Designing a minibinder for Sm D3

The starting design is an 82-residue, three-helix minibinder against small nuclear ribonucleoprotein Sm D3 from Extremaceae.

Target: MTSTIGIPIKLLNEATGHLVTVEIDSGQTYRGKLIEAEDNMNCQLENINVTQRDGRVTHLDRVYIRGSHVRLFIVPDMLK

Starting design: SRRAARRAFAGVVREWNRGQRENIRLLDRLKREVAAAGNSPAAQEASDAEVDRYNVRLMRRLERMLAEGERRFPDAYRRFMQ

The binder's first helix lies along target residues 71–75, with W16 nestled among target I7, P8, L11 and M41. The second covers the target's N-terminal loop, and the third meets target K10 and E14.

All structures and binding effects here are computed predictions, not measurements. The reference is the best design so far, and residues are the binder's unless marked as the target's.

1. Q: Would the binder bind better or worse after F9->Y and L62->I? A: Neither; predicted binding is similar. Y9 keeps phenylalanine's contacts with target L11, E14 and L79, and I62 still meets target P8, as suits conservative substitutions. The reference stays.

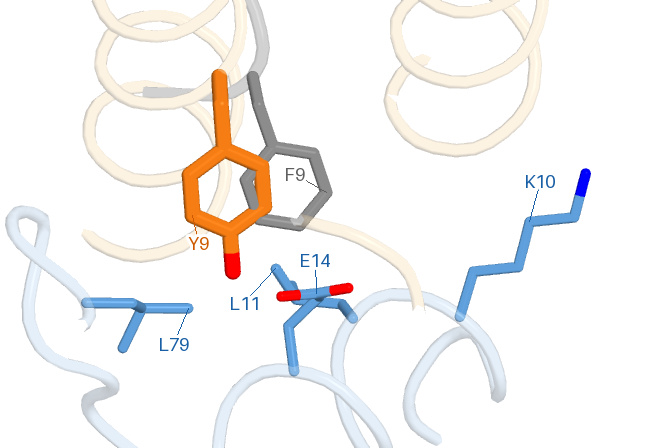
F9->Y beside target L11, E14 and L79, with the old side chain gray, the new one orange and target residues blue. The close-ups each come from a single predicted structure, whose polar contacts are dashed; only those that persist from model to model count as bonds in the text.

2. Q: Do F9->L and L66->A strengthen binding? A: No, predicted binding gets far weaker. F9 lies against target L11, E14 and L79, and L66 against target K10. The variant has no reliable placement, perhaps because both smaller side chains leave gaps. Both are dropped.

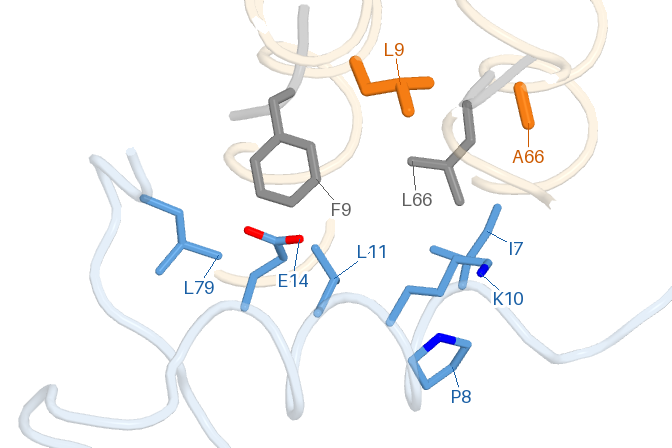
F9->L and L66->A near target K10, L11, E14 and L79.

3. Q: Do V12->I and W16->F make this a weaker binder? A: Yes, much weaker in prediction, with no dependable docking. V12 touches target L11, while W16 fills the neighboring hydrophobic pocket. Phenylalanine may underfill it, though added bulk at 12 could also hurt. Neither is kept.

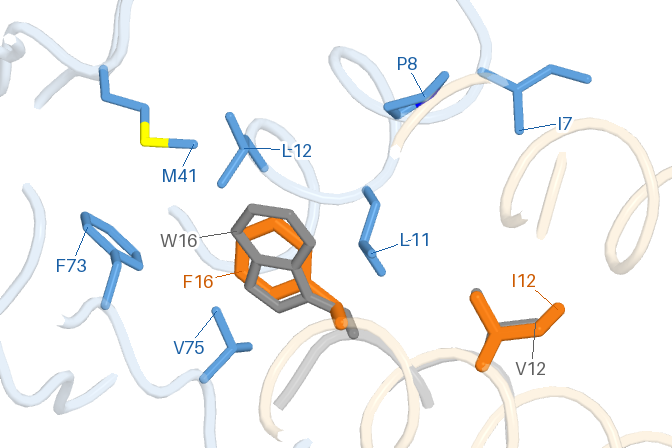
W16->F and V12->I near target I7, P8, L11 and M41.

4. Q: Would V13->I, I24->A and F80->K be preferred over the reference? A: Yes, predicted binding is better. I13 reaches target L79 as well as V75, A24 adds a backbone hydrogen bond to target R71, and K80 trades contact with target E14 for a graze of N13. Binder D28 also gains a salt bridge to target R71. Credit cannot be divided, and all three carry forward.

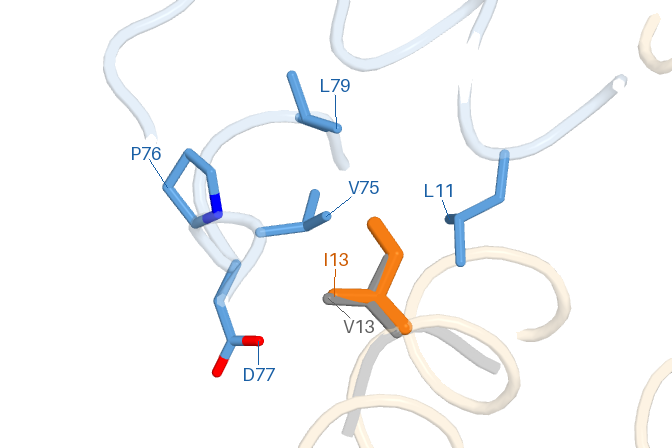
V13->I beside target V75 and L79.

5. Q: Are D48->S and M81->N expected to enhance or reduce affinity? A: Neither. Position 48 has no lasting target contact either way, and 81 merely shifts from brushing target N13 to brushing K10. The reference stands.

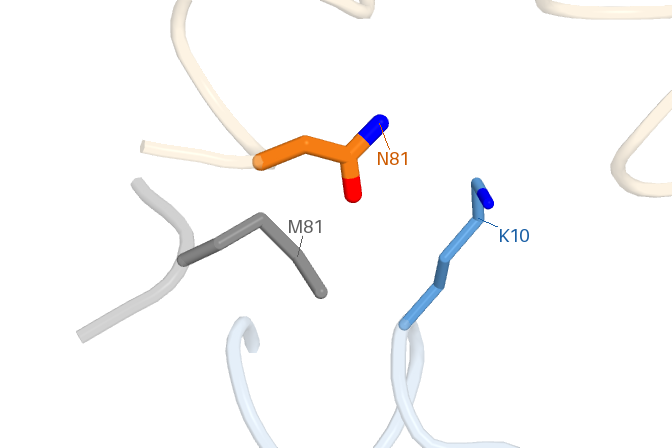
M81->N near target K10, with the old binder superimposed on the new pose.

6. Q: Would binding be better or worse after L62->V? A: Better, as modelled. Leucine rests against target P8, whereas valine only skims P8 and L11. The shorter side chain may let the helices settle differently, since binder Q20 now meets target L72 and binder R21 meets target I74. V62 is kept.

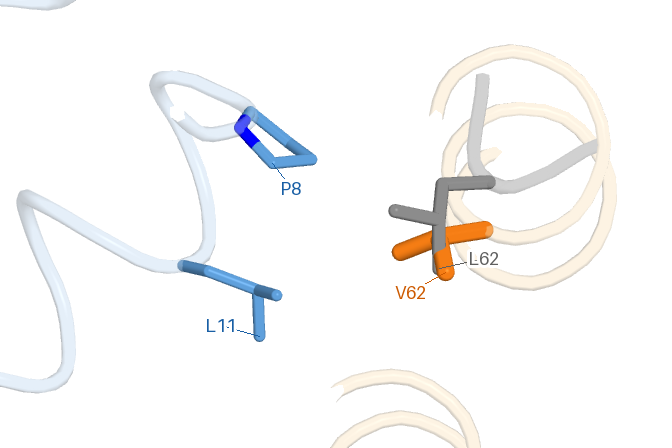
L62->V beside target P8 and L11.

7. Q: Do A24->P and R25->A strengthen binding? A: Yes, in prediction. P24 retains the backbone hydrogen bond to target R71 and contact with L72, and its ring reaches target E23. Position 25 stays clear of the target, while binder N23 gains a hydrogen bond to target R71's backbone. Proline may reshape the helix favorably here. Both join the reference.

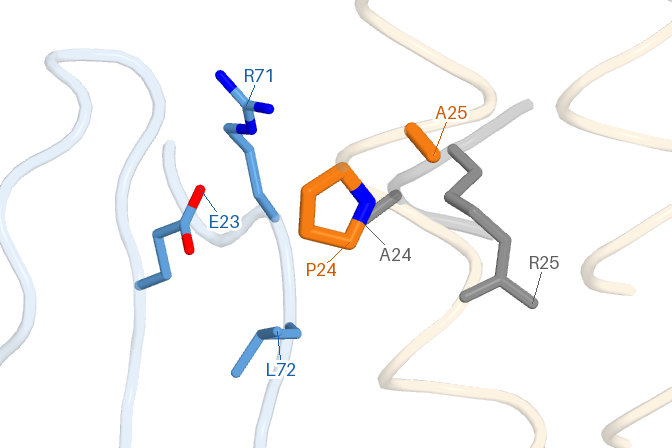
A24->P and R25->A near target E23, R71 and L72.

8. Q: Do A10->I and M59->S make this a weaker binder? A: No, computed binding is about unchanged. Position 10 leaves target L79 and grazes D77. S59 exchanges methionine's broad contact with target residues 5–8 for a hydrogen bond to target G6's backbone, which may compensate. Neither is adopted.

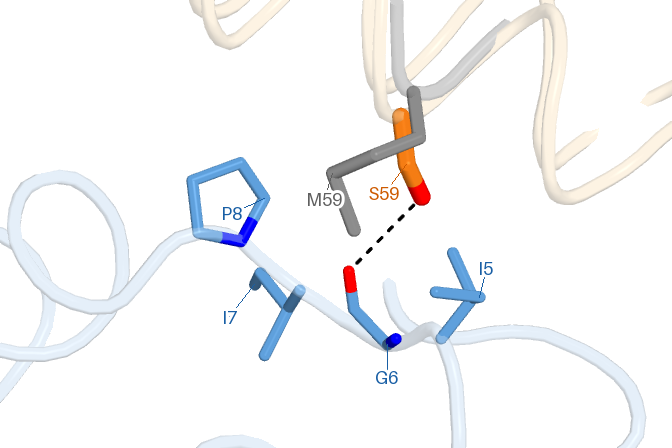
M59->S beside target I5, G6, I7 and P8.

9. Q: Would I13->A and E70->Q be preferred over the reference? A: Yes, they are predicted to bind better. Position 13 moves from target V75 to D77, and Q70 gives up a salt bridge with target K10. Binder R6, F9 and R14 gain contact with target K80, L79 and D77 respectively, so alanine may let that loop approach. Both carry forward.

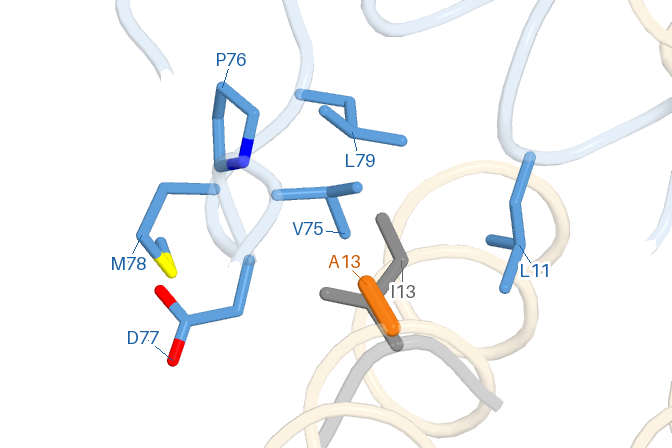
I13->A beside target V75, D77 and L79.

10. Q: Are R14->N and W16->N expected to enhance or reduce affinity? A: Reduce it. N14 scarcely reaches target D77. N16 keeps the hydrogen bond to target F73's backbone but loses target P8, M41 and V75. A small polar residue probably suits this greasy pocket poorly. The reference stays.

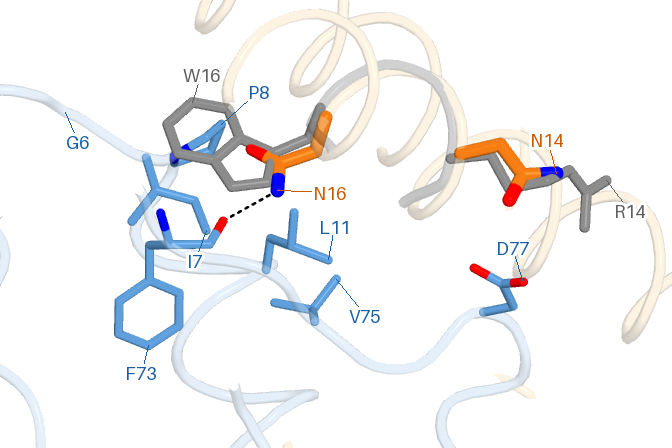
W16->N and R14->N near target P8, L11, F73, V75 and D77.

11. Q: Would binding be better or worse after D28->N? A: Far worse, as computed. The salt bridge with target R71 fades to a glancing contact. Asparagine is similar in size but neutral, so the charge appears to matter. D28 stays.

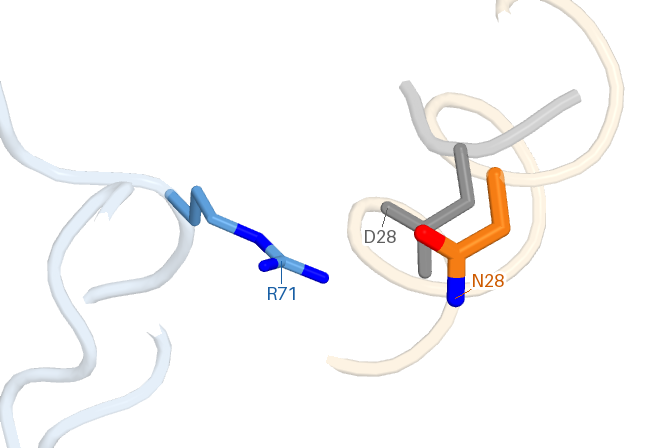
D28->N beside target R71.

12. Q: Do R6->F and Q20->E strengthen binding? A: No, predicted binding is far weaker, and the placement is uncertain. R6 and Q20 hydrogen-bond to the backbones of target K80 and F73 respectively. Phenylalanine and glutamate side chains cannot normally donate such bonds, a possible explanation. Both are discarded.

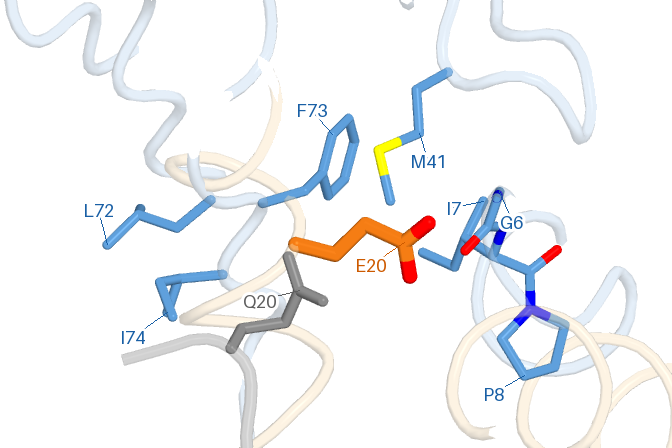
Q20->E near target L72, F73 and I74, with the variant superimposed on the earlier design's pose.

13. Q: Does M81->L make this a weaker binder? A: No, predicted binding is much the same. Leucine, similarly hydrophobic, takes over methionine's contact with target K10. The reference keeps M81.

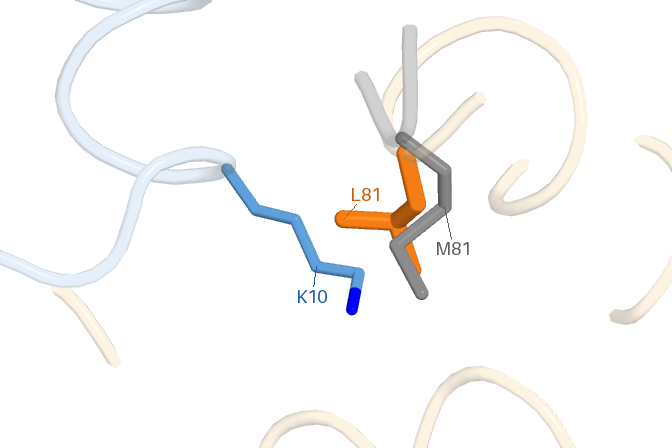
M81->L beside target K10.

14. Q: Would R6->W be preferred over the reference? A: No, the reference is predicted to bind better. Tryptophan leans on target L79 but loses arginine's contact and hydrogen bond with target K80. The polar bond seems worth more than the added hydrophobic surface.

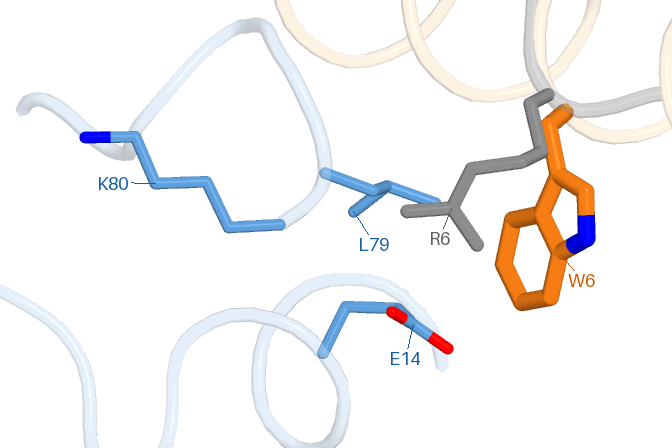
R6->W near target L79 and K80.

15. Q: Are L27->N and R79->F expected to enhance or reduce affinity? A: Reduce it greatly. N27 loses leucine's contact with target R71, and F79 replaces a salt bridge to target E14 with contact against K10. Binder D28's salt bridge also disappears, so both ends of the interface probably loosen. Neither is kept.

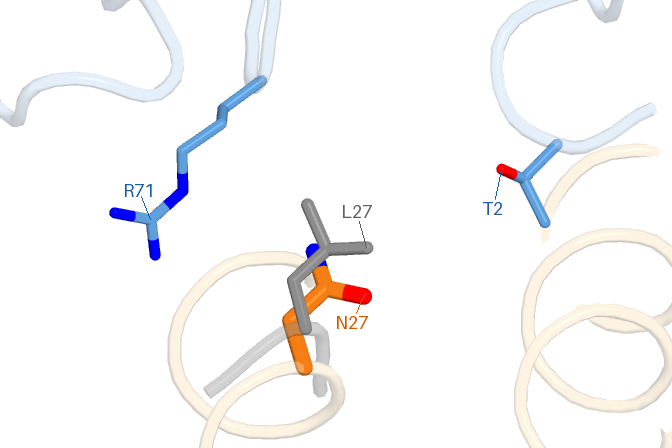
L27->N near target T2 and R71.

16. Q: Would binding be better or worse after N17->Y, R79->Q and K80->Y? A: Far worse in prediction, with no trustworthy docking. N17 touches target I74 and hydrogen-bonds to target V75's backbone, while binder R79 and K80 form salt bridges with target E14. Crowding at 17 or lost charge could be responsible. The reference stands.

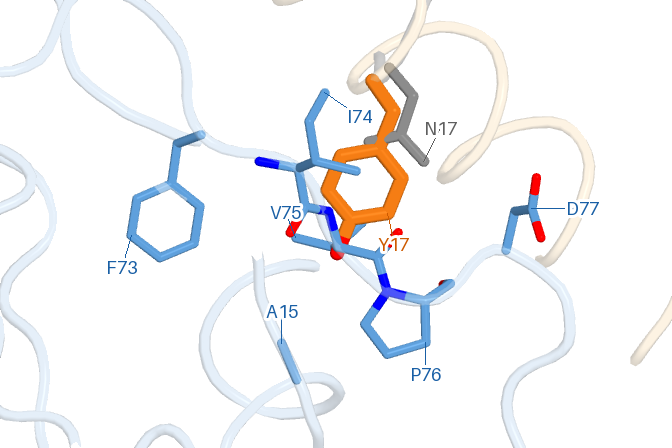
N17->Y near target I74 and V75, with the variant superimposed on the earlier design's pose.

17. Q: Does E63->Q strengthen binding? A: No, modelled binding stays about the same. Either residue only brushes target P8, so this charge seems unimportant. E63 remains.

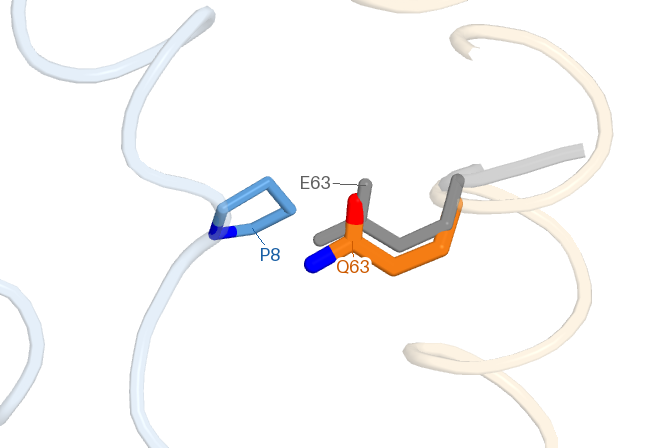
E63->Q near target P8.

18. Q: Do N17->Q and R79->M make this a weaker binder? A: Yes, far weaker as predicted, and no credible placement emerges. Glutamine may be too long for the hydrogen bond to target V75, and methionine cannot form a salt bridge with target E14. Their effects cannot be separated, and both are dropped.

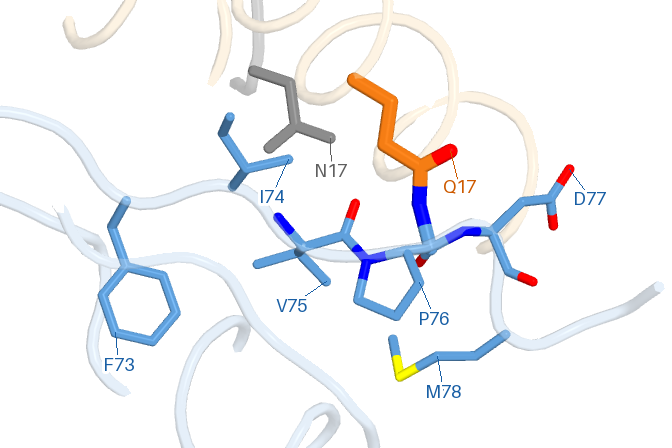
N17->Q near target I74 and V75.

The best overall is design 9, carrying V13->A, I24->P, R25->A, L62->V, E70->Q and F80->K. It is predicted to bind far better than the start, with a confidently modelled interface.

Final design: SRRAARRAFAGVAREWNRGQRENPALLDRLKREVAAAGNSPAAQEASDAEVDRYNVRLMRRVERMLAEGQRRFPDAYRRKMQ

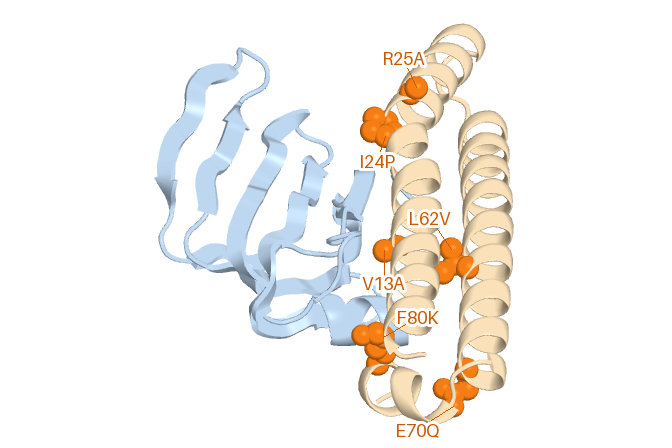
The final complex, with the target pale blue, the binder pale orange and side chains that differ from the start as orange spheres.

What this target wants

The predictions favor a hydrophobic center flanked by polar anchors. W16 fills the pocket around target I7, P8, L11 and M41, and an aromatic residue at 9 covers target L11 and L79. N17, Q20 and N23 hydrogen-bond along the backbone of target residues 71–75. At the edges, acidic D28 and hydrophobic L27 meet target R71, basic R79 and K80 face target E14, and R6 bonds to target K80's backbone.

Single substitutions give the clearest support, for D28, R6 and the smaller valine at 62. Alanine at 13 and proline at 24 are favored only in combinations, while 63 and 81 tolerate the changes tried. The predictions argue against neutralizing D28 or putting an aromatic at 6 and, with less certain blame, against shrinking F9 or W16, enlarging N17, acidifying Q20 or removing R79's charge.